The target is a ferroxidase from Tetranychidae.

Target sequence: MVLTAITQRVNLTAWVIYSKSSQLFYQNGKQYNKFLITRKLSSCCSPDGLMDVNKYEKLSDETLELLCQQFEEMIESRTKLDDSDVELSNGVLTVKLAGNGTYVINKQTPNRQIWLSSPFSGPKRYDWMTDSWIYKRDQTSLQQLLGQEVSKYIDSPVNFDLDSLRKLV

Starting minibinder sequence: GSFMQEIVTLEVNGVETTFLISLGKEDNELDIIILVRTSSGNVVVYNIEIELDPDEDEHEVEVEIEGVIFRFRVQ

Co-folded model of the target and the binder:
């Protein structure tokens, strides 16, 4: 099967070829393993290297639980969003807002990160920096980005509050 | 930077499987997120970071997830 995907902002073409091969990837004809772990944590990410894994797990789990709760409350209070769906399972939060946009927010334990797939701005990788999850490229926080995008999408102000996370670190 | 998000539903080994595919390119870094969901509700997410050769104008990237090969042409 061949799939071609075209977006209004990017000239990317995706092809799907069904195979029973192992999970590998190729770039310019060269084979790589799927375990390509990100080799650099930015110099601004961690003073002592990676955060303790137990602290990360607690912090990241609470992050997803707070977001899940706040998305659920937002959806329940608005009939415009009746066709929406929020699901948190196995470290993955999916939020389908009424219409055709889906957020995916998941834990990435090896790098102590949270990854976001936004239907409006694409994939982003968040590092915990001092008191919040920060996207290094523009220094915005996860809660800022979500508040801004969701407010615009539903044409109504929405704030996400992750400030309680500071108490876990 | 440029990005895409696409949803594809396929039958994989007799099981209906939905892939949410997200790609983003900034500079020479390609970030790929693939969420895999079966009809039973099981969810797995693959996060892949690929460094692109800055000396090439076009890249062909192929990723195999759950027995399915996704091929991307990146410019």
């Amino acid at each position: 099967m061949v799939l071609t995907a075209i977006t209004q902002r990017v000239n990317l073409t995706a092809w799907v070829i069904y195979s029973k091969s192992s999970q590998l990837f190729y770039q310019n004809g060269k084979q790589y393993n799927k375990f390509l772990i990100t080799r650099k944590l930015s110099s601004c990410c961690s003073p002592d290297g990676l955060m303790d894994v137990n602290k990360y797990e607690k912090l990241s789990d609470e992050t997803l639980e707070l977001l899940c709760q706040q998305f659920e409350e937002m959806i329940e209070s608005r009939t415009k969003l009746d066709d929406s769906d929020v699901e948190l399972s196995n470290g993955v939060l999916t939020v389908k807002l009424a219409g055709n946009g889906t957020y995916v927010i998941n834990k990435q334990t090896p790098n102590r990160q949270i990854w976001l797939s936004s239907p409006f701005s694409g994939p982003k990788r968040y590092d915990w920096m001092t008191d919040s999850w920060i996207y290094k490229r523009d220094q915005t926080s996860l809660q800022q980005l979500l508040g801004q995008e969701v407010s615009k999408y539903i044409d109504s102000p929405v704030n996400f509050d992750l400030d309680s996370l500071r108490k876990l670190v | 930077g440029s990005f895409m998000q696409e949803i594809v539903t396929l039958e994989v080994n007799g099981v209906e499987t939905t892939f949410l595919i997200s790609l983003g390119k900034e500079d020479n870094e390609l970030d790929i997120i693939i969420l895999v969901r079966t009809s039973s509700g099981n969810v797995v997410v693959y996060n892949i970071e690929i460094e692109l050769d800055p000396d090439e104008d076009e890249h062909e990237v192929e990723v195999e997830i759950e027995g399915v090969i996704f091929r991307f042409r990146v410019q």

Every structure and binding outcome here is a computational estimate, and none has been measured in the laboratory.

Q: Binder F3 lies against the target's P119–G122 loop, and binder L20 against target T102 and V104. What do F3L and L20V do together?

A: Predicted binding is reduced, so the starting design remains the current lead. The binder shifts, its L3 finds no lasting contact, and V20 only grazes T102 and V104. Smaller side chains probably cover these surfaces less well, though either substitution could be responsible.

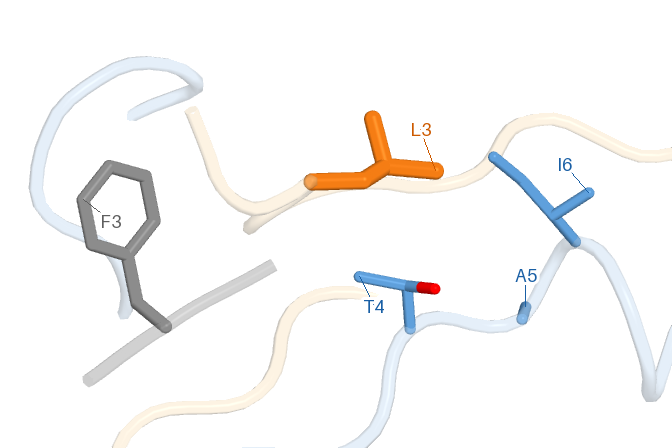
F3L near target T4, A5 and I6, with the old binder overlaid on the new pose; close-ups show old side chains in gray, new ones in orange and target residues in blue. These views use one predicted model apiece and draw its polar contacts as dashes; some don't hold up in repeat predictions, and the text doesn't count them.

Q: Binder I33 rests on target W115, S117 and P123. How does I33Y fare?

A: It is inferior by the score and is dropped. Tyrosine reaches target V104 and hydrogen-bonds to N106, but the binder moves, losing its R37 salt bridge to target E87 and its N47 hydrogen bond to N106. The ring seems too bulky to fit without disturbing its neighbors.

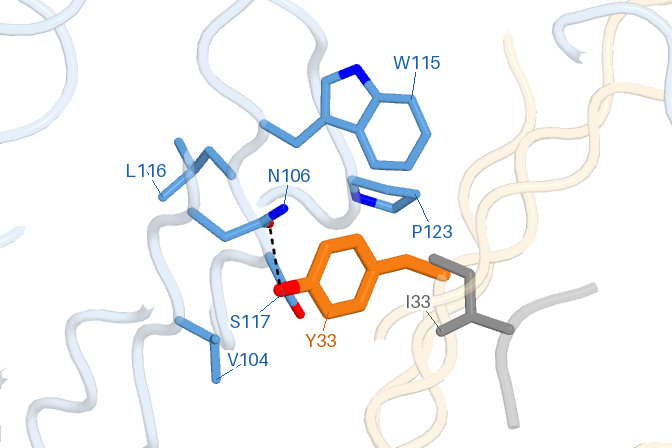
I33Y beside target V104, N106, W115, S117 and P123.

Q: Binder E6 has no steady partner, while E49 hydrogen-bonds to target T38 and forms a salt bridge with R125. What follows from E6R with E49D?

A: The pair is predicted to be neutral and is not kept. R6 brushes target L3, and the shorter D49 retains the salt bridge but not the T38 bond. Gains along the binder's first strand may offset lost backbone bonds to target Y26 and N28.

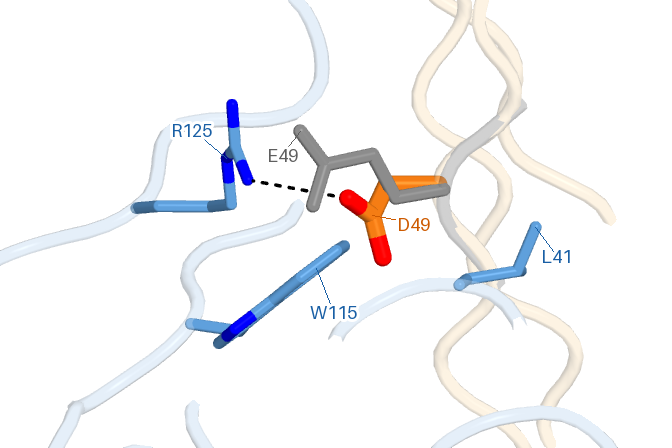
E49D with target L41, W115 and R125, the old binder overlaid on the new pose.

Q: Binder V61, in the fifth strand, lightly touches target Y26 and Q27. What about V61N?

A: Predicted binding is essentially unchanged, and valine stays. Asparagine settles against Q27, but this peripheral contact apparently adds little.

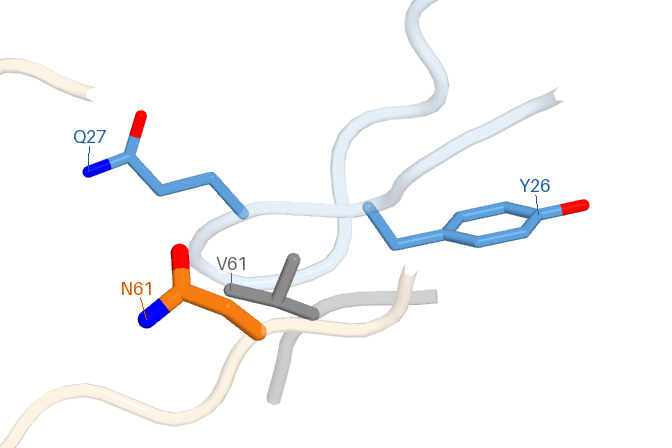
V61N beside target Y26 and Q27.

Q: Binder L20 covers target T102 and V104, and G24 skims P123. What happens with L20Y and G24P?

A: The variant is far less likely to bind, by the model, and is discarded. No reliable pose emerges. Tyrosine may crowd the site, or proline, lacking a backbone NH, may disrupt the second strand; the trial cannot separate these explanations.

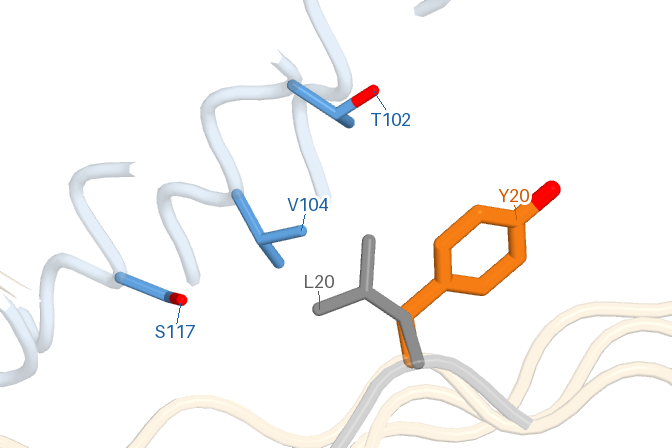
L20Y near target T102, V104 and S117, the variant overlaid on the earlier design's pose.

Q: Binder N47 hydrogen-bonds to target N106 and leans on W115, while V63 contacts F25. How do N47Q and V63M compare?

A: They are predicted to be strongly deleterious and are set aside. The model cannot place the binder with confidence. Both side chains grow longer and may overshoot their partners, but neither is tested alone.

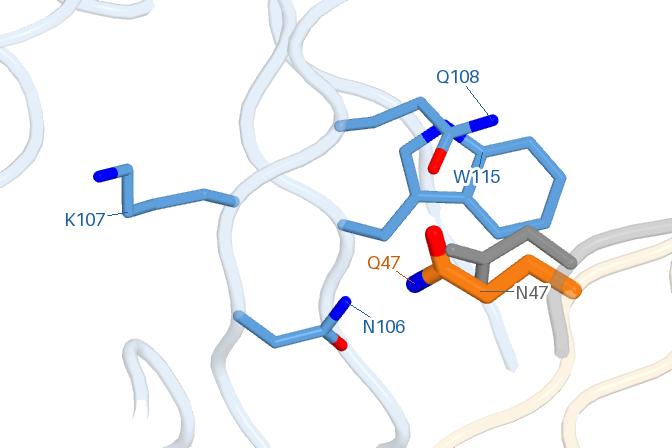
N47Q near target N106, K107, Q108 and W115.

Q: Binder E49 pairs with target R125 and hydrogen-bonds to T38. What does E49Q do?

A: Predicted binding is improved, and this variant becomes the current lead. Glutamine hydrogen-bonds to R125, while the T38 bond and backbone bonds to target Y26 and N28 disappear as the pose shifts. Binder E29 and D31 already pair with R125, so a third negative charge may be unnecessary. That would also fit the lack of gain in the trial containing E49D.

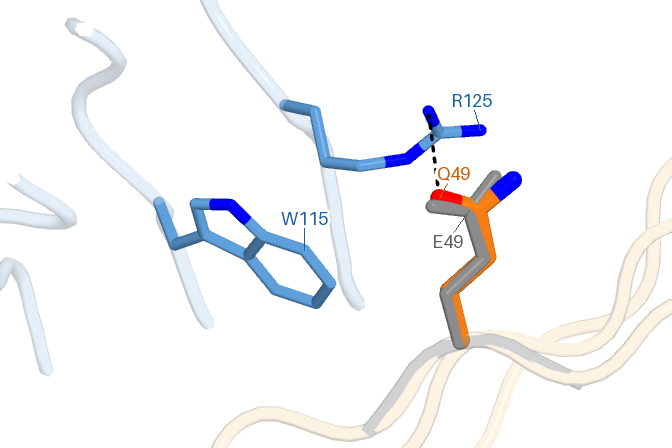
E49Q with target W115 and R125, the old binder overlaid on the new pose.

Q: Binder S22, in the second strand, hydrogen-bonds to target S117. What is the effect of S22Q?

A: The result is far inferior by the score, so serine stays. Glutamine keeps that bond, adds one to the target's S118 backbone and presses against G122 and P123. However, binder Q5 loses its own bond to S117, and V45 leaves target N106. The larger residue probably wedges the partners out of alignment despite its extra contacts.

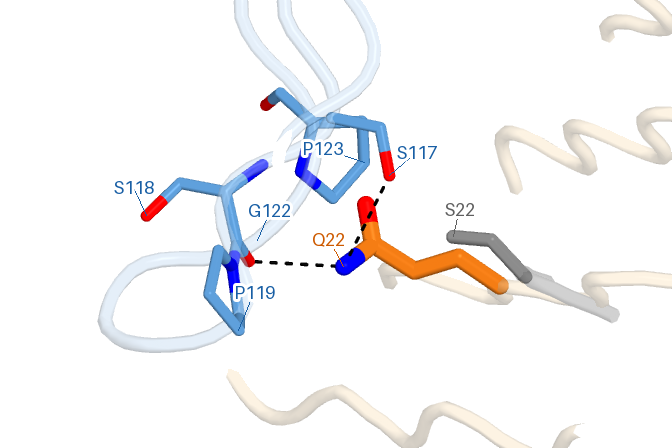
S22Q among target S117, S118, P119, G122 and P123.

Q: Binder L23 makes only glancing contact with target P123. How does L23Q fare?

A: Predicted binding is sharply reduced, with no dependable pose, and leucine is retained. So faint a contact does not explain this. A polar amide may instead upset the binder's own packing.

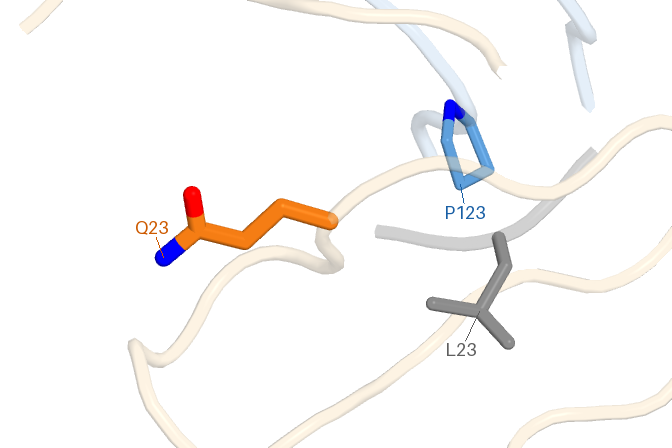
L23Q near target P123, the variant overlaid on the earlier design's pose.

Q: Binder I48, in the fourth strand, just grazes target W115. What comes of I48F?

A: It is predicted to be beneficial and joins E49Q in the current lead. Phenylalanine also only grazes W115, so direct contact does not account for the gain. The ring may help reposition the binder, whose M4 now meets target L12 and whose I69 forms a backbone hydrogen bond with target I17.

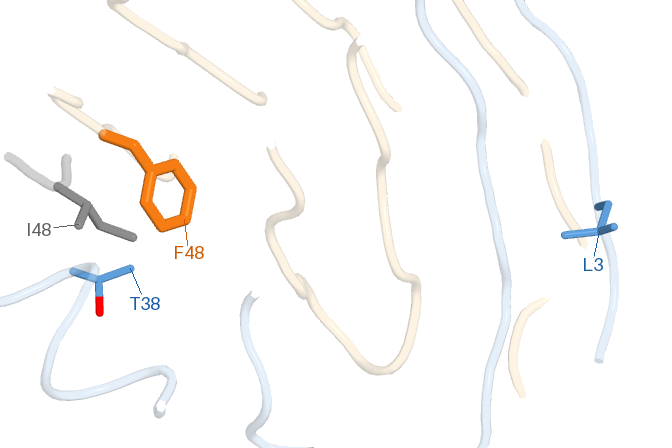
I48F with target L3 and T38.

Q: Binder S22 supplies a hydrogen bond to target S117. What happens with S22P?

A: This variant is much less likely to bind, by the model, and is dropped. No convincing pose is found. Proline removes the hydroxyl and suits strands poorly. Together with S22Q, this suggests that the position needs a small residue compatible with a strand.

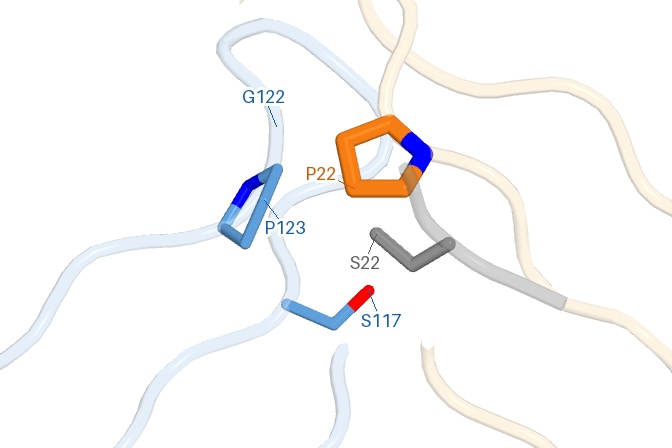
S22P near target S117, G122 and P123, the variant overlaid on the earlier design's pose.

Q: Binder R71 pairs with the backbone of target W15 and lies against W15 and I17. What does R71K change?

A: Predicted binding is about the same, and arginine stays. Lysine preserves the charge but holds no steady contact in the shifted pose, suggesting that this sixth-strand contact is dispensable.

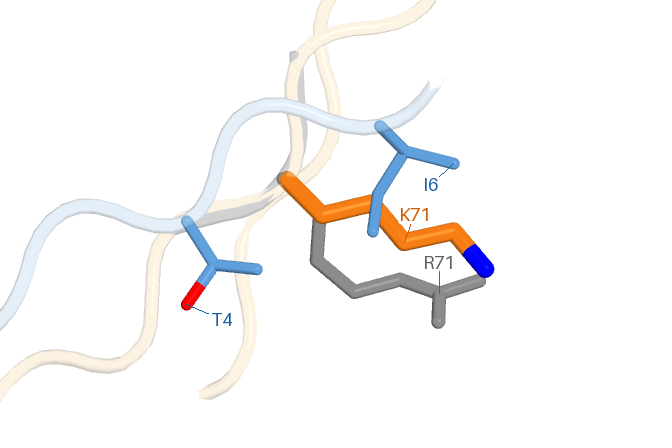
R71K near target T4 and I6, the old binder overlaid on the new pose.

Q: Binder I33 sits on target W115, S117 and P123. How does I33V compare?

A: It is predicted to be neutral and is not adopted. Valine loses P123 but keeps W115 and S117. Given the tyrosine result, this site appears to tolerate slight trimming better than added bulk.

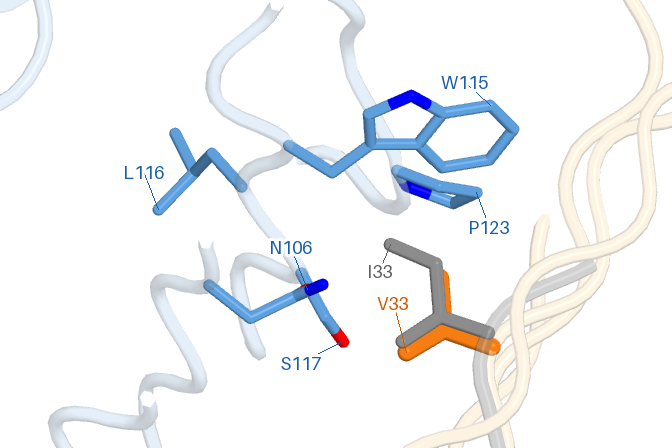
I33V beside target W115, S117 and P123.

Q: Binder V68 rests against target Y18. What follows from V68D?

A: The two designs are comparable by the score, and the current lead stands. Aspartate has no lasting partner, and neighboring binder I69 lets go of target I17. This edge of the interface seems to contribute little.

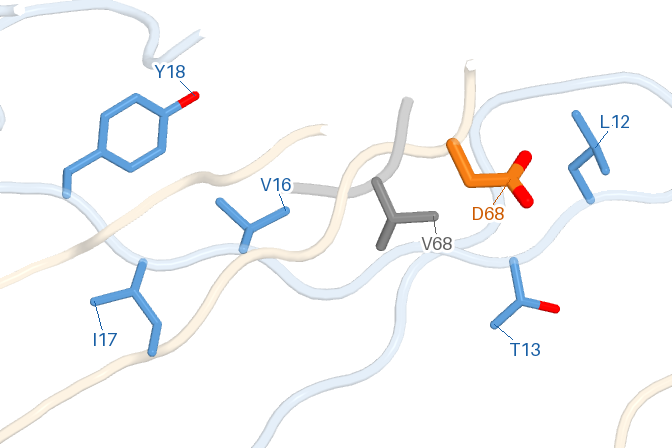
V68D near target L12, T13, V16, I17 and Y18.

Q: Binder M4 contacts target R9, L12 and A14. Binder Q5 hydrogen-bonds to target S117 and the T102 backbone, and touches P119. What do M4I and Q5R do?

A: The pair is superior by the score, and both enter the current lead. I4 keeps only L12, while R5 preserves glutamine's contacts. Binder E51 and E64 gain backbone hydrogen bonds to target Q27 and L24, though binder L20 leaves V104. Isoleucine's preference for strands or arginine's reach may help seat the binder, but neither can be credited alone.

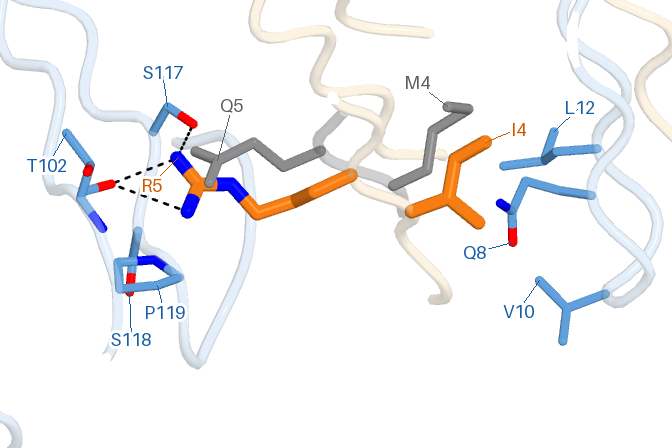
Q5R and M4I with target Q8, V10, L12, T102, S117 and P119.

Q: Binder L23 brushes target L12 and P123. What is the effect of L23A?

A: Predicted binding is little changed, and leucine stays. Alanine brushes the same residues, although a few contacts lapse elsewhere, including binder R5's bond to target S117. Since alanine is tolerated here and glutamine was not in an earlier lead, nonpolar character may matter more than size.

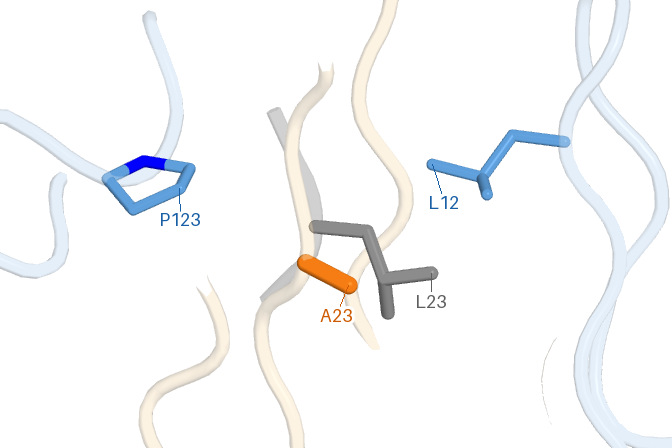
L23A near target L12 and P123.

Q: Binder E64 hydrogen-bonds to target S19 and to the backbones of S21 and L24. How does E64T fare?

A: It is predicted to be neutral and is not carried forward. Threonine makes no steady contact, and binder I50 and V63 part from target F25. The contacts do not explain why these losses cost so little.

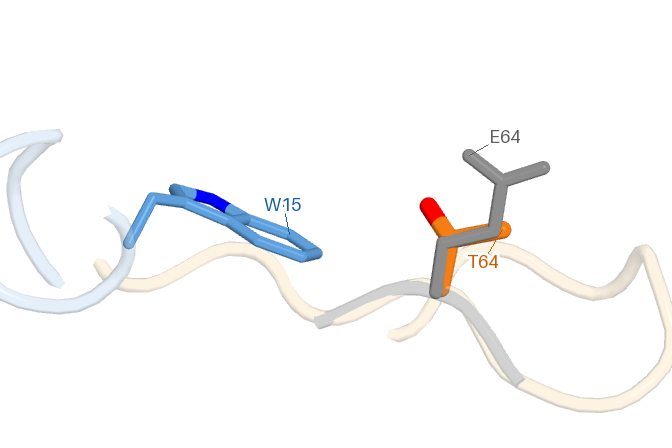
E64T near target W15, the old binder overlaid on the new pose.

The best design carries M4I, Q5R, I48F and E49Q. It has a confidently modelled interface and is far more likely to bind than the starting design, by the model.

Final sequence: GSFIREIVTLEVNGVETTFLISLGKEDNELDIIILVRTSSGNVVVYNFQIELDPDEDEHEVEVEIEGVIFRFRVQ

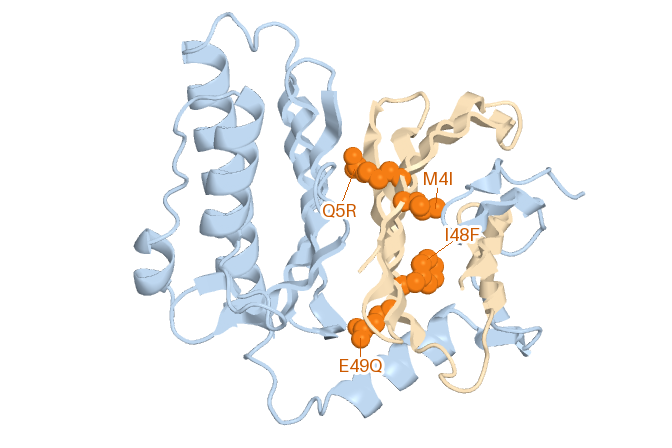
The final complex, with the target in pale blue, the binder in pale orange and side chains that differ from the start as orange spheres.

The predictions favor a binder whose strands fit closely over the target's V104, N106, W115, S117 and P119–P123 region. That means a small hydrogen-bonding serine at binder position 22, isoleucine or valine at 33, and a nonpolar residue at 23. Binder F3, L20, G24, N47 and V63 are best retained, although they were changed only in pairs.

Target R125 and R137 are met by acidic binder residues at 27, 29 and 31, and target E87 by binder R37; these positions were not varied. Beside that acidic cluster, the model prefers neutral glutamine at binder 49, along with phenylalanine at 48 and the I4–R5 combination. Binder positions 61, 64, 68 and 71 tolerate the changes tried. The things to avoid are extra bulk at 22 or 33, a polar amide at 23, and proline in the second strand.